# Reading a Nanobody Interface on Coenzyme PQQ Synthesis D

A phenylalanine sits on a helix of Coenzyme PQQ synthesis D, an oily ring with an acidic residue about a turn away on either side. That helix, a neighboring one and a nearby strand make up the site for the nanobody variants compared here. Every structure is predicted, and every verdict on binding comes from scoring those models rather than from an experiment.

Target sequence: MKRSEDFSLRNVGGQDILVPLGAKVLDMNALITLNATGRIVWELLAQDRSLEYLVTEVVKEFDIDEDSARGDVQAFLNELGRLGLLKT

Starting nanobody: EVQLVESGGGVVQPGGSLRLSCAASGFTYTFATMYWYRQAAGIERELIASISHGGITNYVDSVKGRFTISRDNSENTMYLQMNSLRAEDTGLYYCAAEALEPFASVLYWGQGTLVTVSS

Folding the sequences together gives this model.
Amino acid sequence: MKRSEDFSLRNVGGQDILVPLGAKVLDMNALITLNATGRIVWELLAQDRSLEYLVTEVVKEFDIDEDSARGDVQAFLNELGRLGLLKT
Amino acid sequence: EVQLVESGGGVVQPGGSLRLSCAASGFTYTFATMYWYRQAAGIERELIASISHGGITNYVDSVKGRFTISRDNSENTMYLQMNSLRAEDTGLYYCAAEALEPFASVLYWGQGTLVTVSS
């Protein structure tokens, strides 16, 4: 899984916001704000990553149990896919 | 796909009333905070009312006592009852929904419904 190159992460007023680039600016009626965990996962998705890799990095960084992290990472990836934020 | 579809806009005389509706789909409506925004020509979009998933409402001062936000969770629909309308209430009215997801918050907007208050 790899993030779409049509979006850039920008910090605006202390919030990490995913901003569509180029022609995508007019296609989206949504504003997506990432928390600290979301930012880290988004940055890791600059390269093709497995679910297991992402879960391992979240567990390592945030000291939460693996089953909870897996659930949350999977839900986050599903939403990114639904919003067209993952490379197809 | 998330969709927010506003309706109920139109032309009305000063002192009149309108009821706006927002039909929502593609997300878990019952847990979302819902918003009404308005935009007059040449002005930035203004938040005017909000309603939490638990029914807590907030209004900007310019609409307090005249506008009432409500939600029907069984119909996935939000409403804005607008009474005692004034010329300055003219604008494009947007429904918005804030969905909380793991690691992210997503704010969605509709396309808007036009309200014109003129004699």

Numbering is sequential along each chain and follows no antibody scheme. The phenylalanine is target F76, flanked by D72 and E79. The nanobody's CDR3 loop meets this helix, then runs beside the target strand, making backbone hydrogen bonds to N35, T33 and L31.

Each round makes one substitution in the parent, the best design so far. Only a variant that outranks the parent replaces it.

## Round 1: F103W

Binder F103 rests against target T37, G38, D72, V73 and F76, and its backbone bonds to N35. What happens with the larger ring of tryptophan?

Result: The variant underperforms in silico. W103 reaches further, to target V41 and V58, but binder A104 loses contact with F76. The extra bulk may shift the loop out of place.

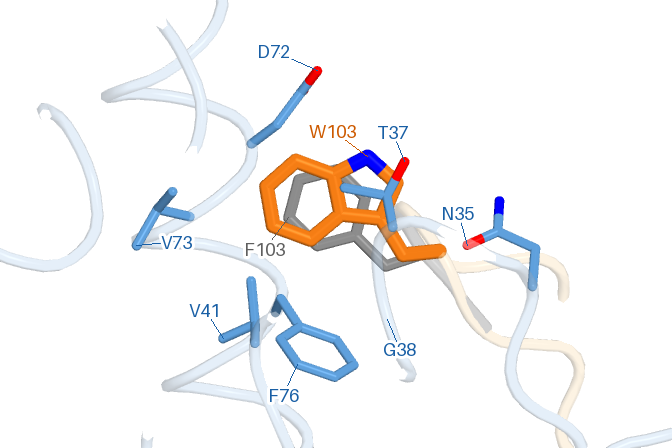
F103W, with the old side chain in gray, the new one in orange, and target residues including V41, V73 and F76 in blue. Here and below, any dashes link polar atoms that lie close in one sampled model; the description keeps to bonds found in a majority of the models.

## Round 2: P102T

Binder P102 lies against target D72 and A75. How does a more flexible threonine compare?

Result: The prediction is essentially unchanged. T102 keeps D72 but leaves A75, and binder A104 slips off target F76. Those contacts appear dispensable here.

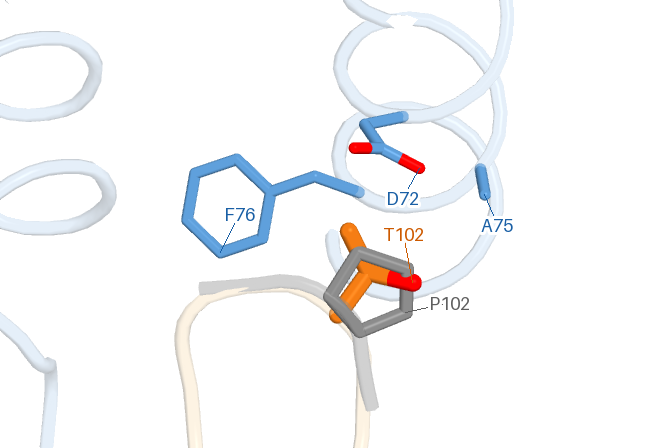
P102T beside target D72, A75 and F76.

## Round 3: Y108L

Binder Y108 touches target A30 and L83 and hydrogen-bonds to E79. What does leucine do in its place?

Result: The two designs score about level. L108 retains only A30, while the backbone of binder P102 gains a hydrogen bond to target N35. The tyrosine's own hydrogen bond seems inessential in this parent.

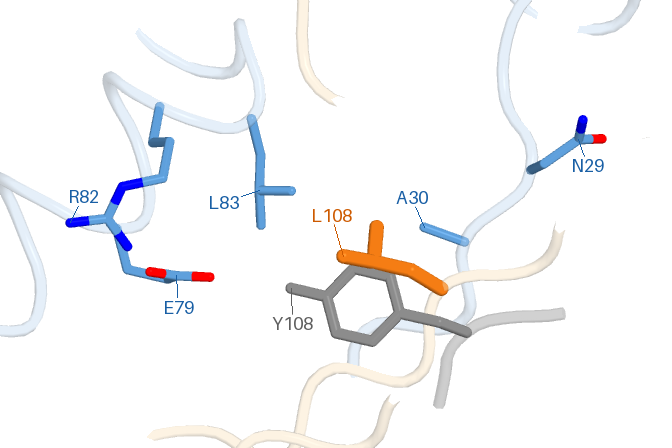
Y108L with target A30, E79, R82 and L83.

## Round 4: L107W

Binder L107 pairs with target L31, backbone to backbone. Does a tryptophan here make a difference?

Result: Predicted binding holds steady. The backbone bond survives, as suits a contact that needs no particular side chain. Binder Y108 loses target E79 and L83, and binder W109 loses its bond to target N29, at no evident cost.

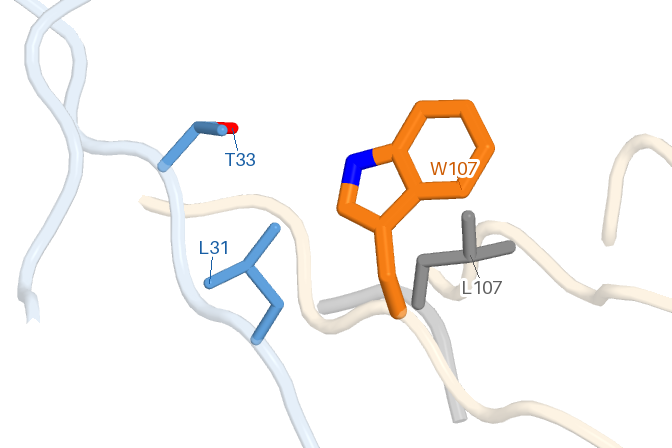
L107W next to target L31 and T33.

## Round 5: A104M

The small binder residue A104 touches only target F76. What comes of lengthening it to methionine?

Result: The substitution is predicted to strengthen binding, and it joins the parent. M104 contacts target F76, E79 and L80, although binder W109 leaves L31. The flexible, nonpolar chain probably fills space along the helix that alanine leaves empty.

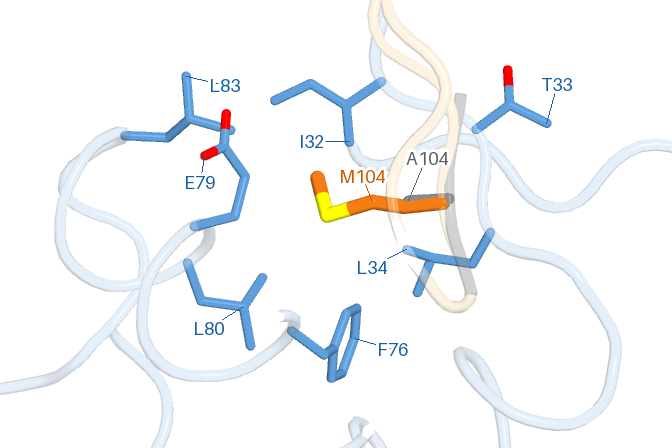
A104M among target L34, F76, E79 and L80.

## Round 6: F103T

The ring of binder F103 spans target T37, G38, D72, V73 and F76. How does a small, polar threonine fare there?

Result: It comes out far behind in the prediction. T103 keeps the backbone bond to target N35 but loses G38 and V73, and binder P102 parts from A75. Threonine is likely too short to fill the pocket between the helices.

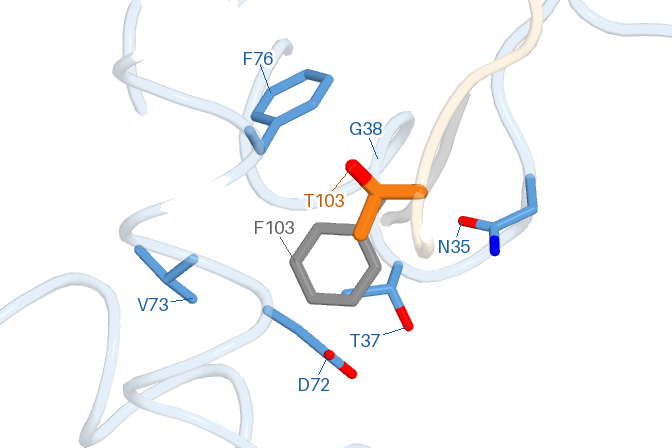
F103T with target T37, G38, V73 and F76.

## Round 7: M104E

Binder M104 now lies along target F76, E79 and L80. What if it becomes glutamate, similar in length but charged?

Result: Binding is predicted to weaken sharply. E104 touches only F76, and binder E101 and P102 lose target E79 and A75, respectively. A negative charge is probably costly on a greasy patch beside the acidic E79.

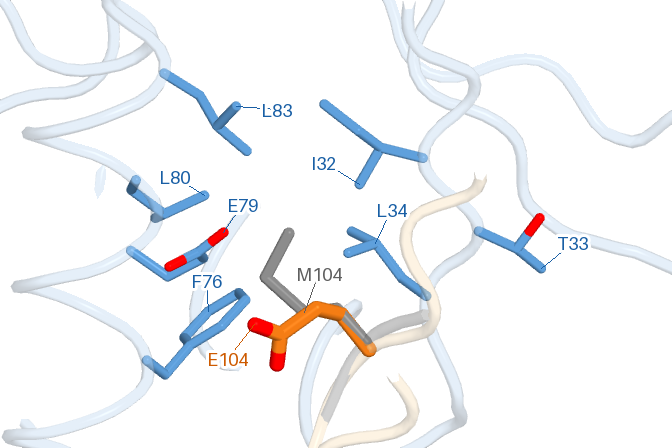
M104E near target F76, E79 and L80.

## Round 8: Y29G

Binder Y29, in CDR1, has no consistent contact with the target. What follows from removing its side chain?

Result: The glycine variant outperforms the parent in silico and takes its place. G29 makes no steady contact either. Elsewhere, binder L107 gains packing against target L31, and binder W109 loses packing against target N29. These shifts do not explain the gain.

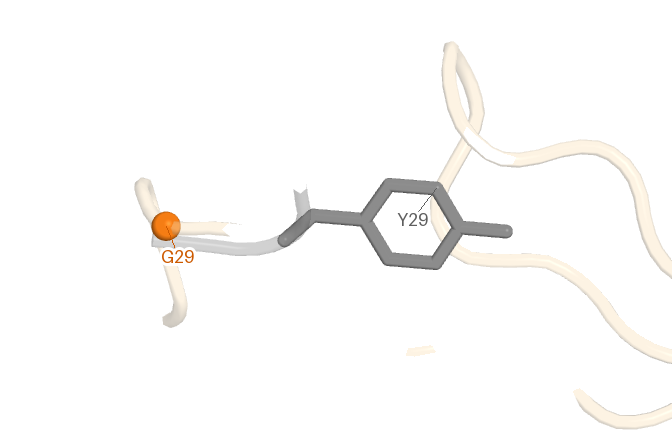
Y29G, with no target residue near enough to draw.

## Round 9: E101F

Binder E101 leans on target E79, bringing like charges close together. How does phenylalanine behave in that spot?

Result: E101F is predicted to boost binding and is carried forward. F101 still lies against E79, while binder M104 picks up target L34 and binder L107 loses its packing on L31. Relief of charge repulsion is the likely reason, though the ring may also contribute.

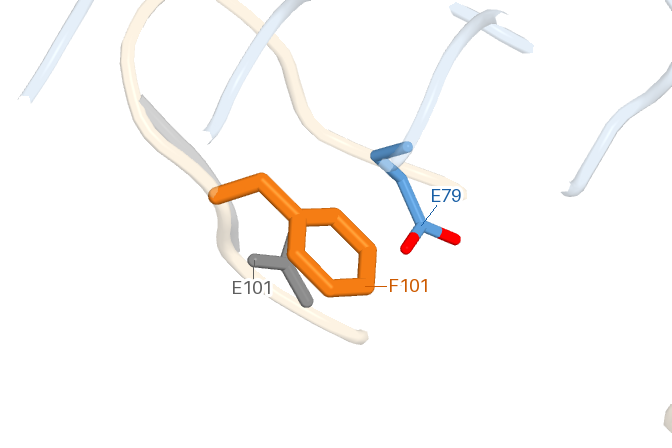
E101F beside target E79.

## Round 10: F103Q

Binder F103 still occupies the pocket lined by target T37, G38, D72, V73 and F76. What does glutamine make of it?

Result: The variant is inferior by the score. Q103 adds a hydrogen bond to the backbone of target D72 but loses V73. The polar bond apparently cannot repay the lost aromatic packing.

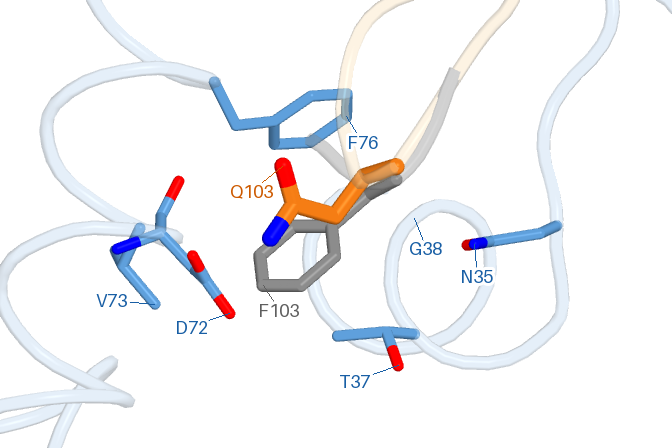
F103Q with target D72, V73 and F76.

## Round 11: P102I

Binder P102 touches target D72 and A75. How does a branched, nonpolar isoleucine compare?

Result: The computed outcome is roughly a tie, so proline stays. I102 keeps both neighbors, and binder M104 adds target L80 and L83. Taken with P102T, this suggests a tolerant position.

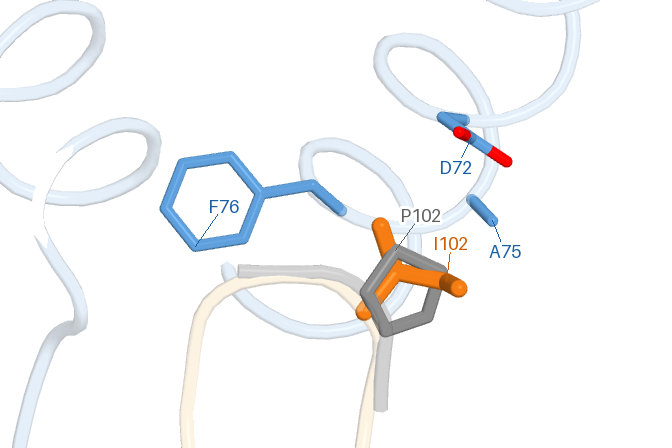
P102I against target D72, A75 and F76.

## Round 12: Y108K

In the current parent, binder Y108 touches target A30 and hydrogen-bonds to R82. What does lysine bring?

Result: It is predicted to diminish binding. K108 keeps A30 but loses the hydrogen bond, and its positive charge may sit poorly near R82.

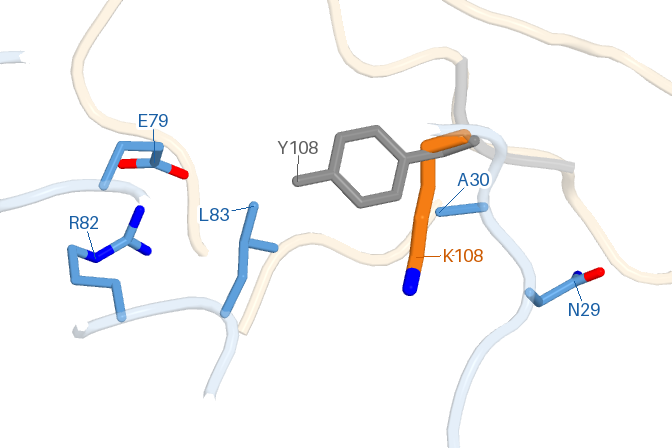
Y108K near target A30, E79 and R82.

## Round 13: Y108D

Binder Y108 again starts in contact with target A30 and R82. What about the opposite charge, aspartate?

Result: This variant also comes out behind in the prediction. D108 only grazes target N29 and A30 and makes no bond to R82. Since leucine is tolerated in an earlier parent and neither charge is here, the position may prefer uncharged bulk.

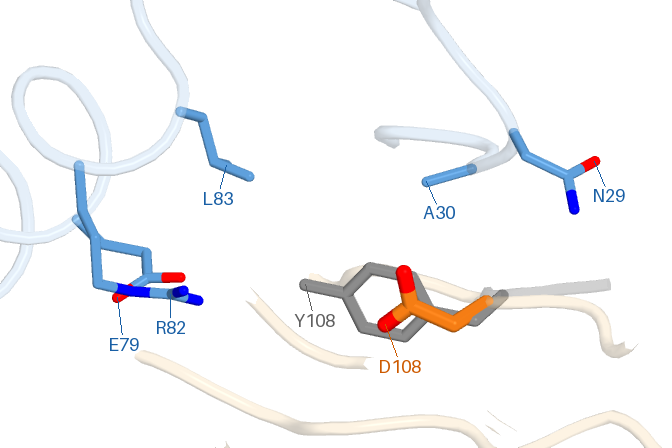
Y108D near target N29, A30 and R82.

## Round 14: F103P

Binder F103 combines a backbone bond to target N35 with ring contacts on both helices. What is the effect of proline's compact ring?

Result: The design underperforms by a wide margin in silico. P103 keeps the N35 bond but loses target D72 and V73, and binder P102 comes away from D72 and A75. Proline probably underfills the pocket and may reshape the loop.

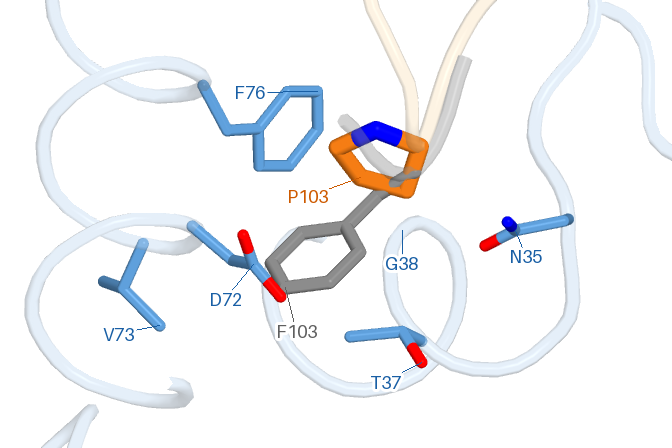
F103P with target N35, D72, V73 and F76.

## Round 15: H53I

Binder H53, in CDR2, makes no lasting contact with the target. Does isoleucine change anything?

Result: The score hardly moves. I53 finds no steady partner either, consistent with a position outside the interface.

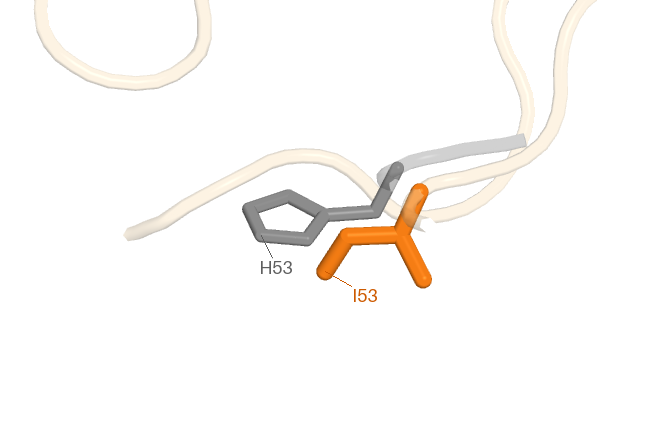
H53I, with no target residue within drawing range.

## Round 16: M104Q

Binder M104 currently contacts target L34, F76 and E79. How does glutamine, polar but uncharged, perform?

Result: M104Q is predicted to weaken binding. Q104 holds F76 and E79 but loses L34. With methionine ranking above alanine, glutamate and glutamine, this position seems to need both reach and nonpolar character.

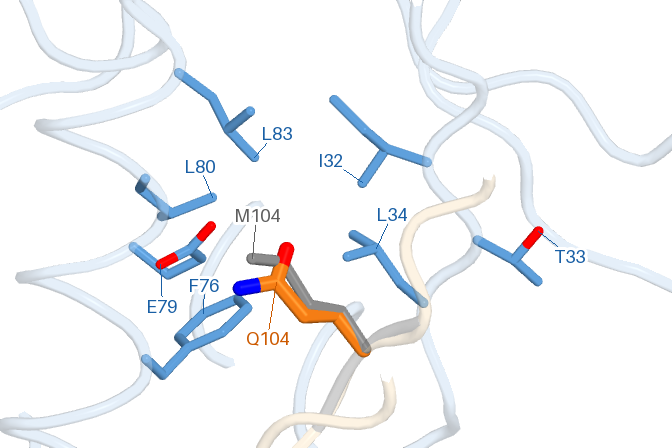
M104Q among target L34, F76 and E79.

## Round 17: S105T

Binder S105 bonds to target T33 through the backbone. What does threonine's extra methyl group do?

Result: The variant is on a par with the parent in silico. T105 makes the same bond and nothing new, so the methyl likely has little to touch.

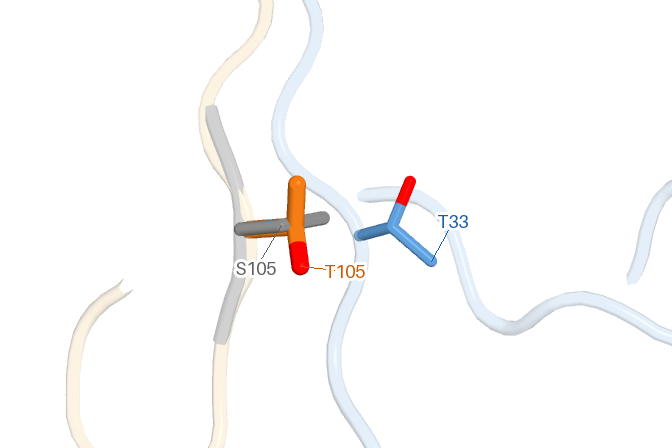
S105T opposite target T33.

## Round 18: F103R

The neighbors of binder F103 include the acidic target D72 as well as V73 and F76. How does a positively charged arginine fare?

Result: It is far inferior by the score. R103 forms a salt bridge with D72 but loses V73. Burying a charge in this pocket probably costs much more than the ion pair returns.

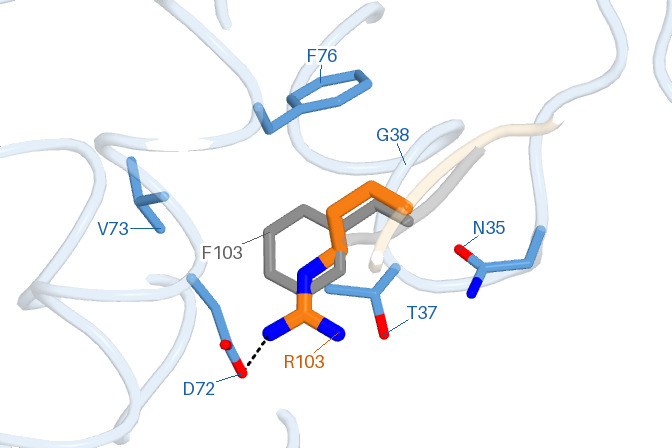
F103R with target T37, D72, V73 and F76.

## Round 19: F101W

Binder F101 rests on target E79. What happens when it grows to tryptophan?

Result: Predicted binding stays about the same, and F101 remains. W101 also rests on E79, while binder M104 adds target I32 and L80 and binder V106 adds L83. Either neutral ring seems to serve.

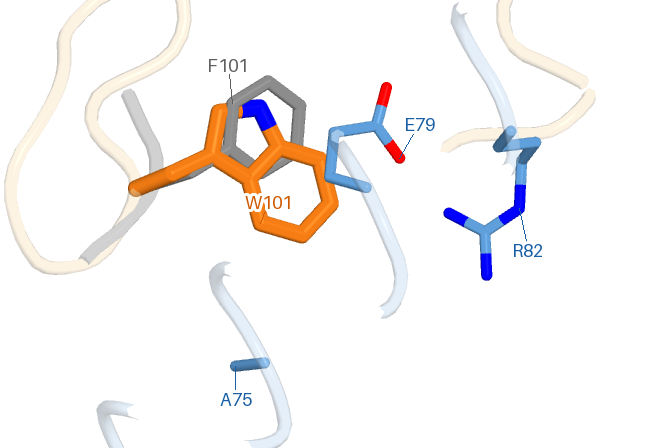
F101W beside target A75, E79 and R82.

## The top-ranked design

The best design carries Y29G, E101F and A104M. It comes out far ahead of the start in the prediction, and its interface is modelled with confidence.

Final nanobody: EVQLVESGGGVVQPGGSLRLSCAASGFTGTFATMYWYRQAAGIERELIASISHGGITNYVDSVKGRFTISRDNSENTMYLQMNSLRAEDTGLYYCAAEALFPFMSVLYWGQGTLVTVSS

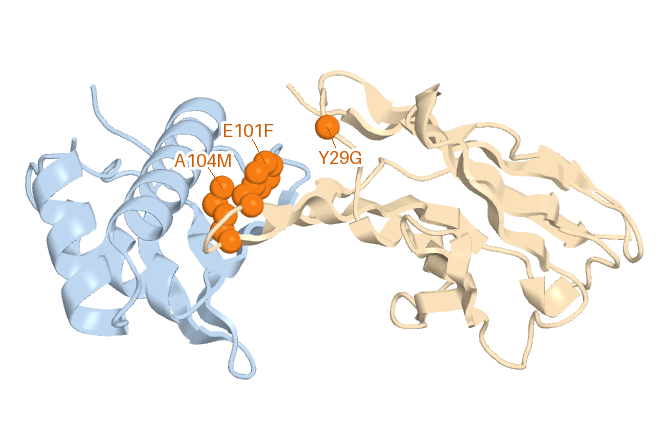
The final complex, with the target in pale blue, the binder in pale orange, and the substitutions Y29G, E101F and A104M as orange spheres.

## What this target wants from a binder

The predictions favor a CDR3 anchored by phenylalanine at binder position 103, between target T37, G38, D72, V73 and F76. Threonine, glutamine, proline and arginine all lose V73 and rank lower, even with a new hydrogen bond or salt bridge, while tryptophan appears too large.

Beside that anchor, they favor a long nonpolar side chain at binder 104, against target F76, and a neutral aromatic at binder 101, against target E79. Binder 108 does best with uncharged bulk near target A30.

Binder 105, 107 and 109 pair with target T33, L31 and N29 through the backbone, and the substitutions tried at 102, 105 and 107 matter little. Glycine at binder 29 is favored for reasons the contacts do not reveal.

Above all, the models disfavor an underfilled pocket at 103, polar side chains at 103 and 104, and the charges tried at 101, 103, 104 and 108. Despite its acidic residues, this site appears to reward well-fitted nonpolar packing.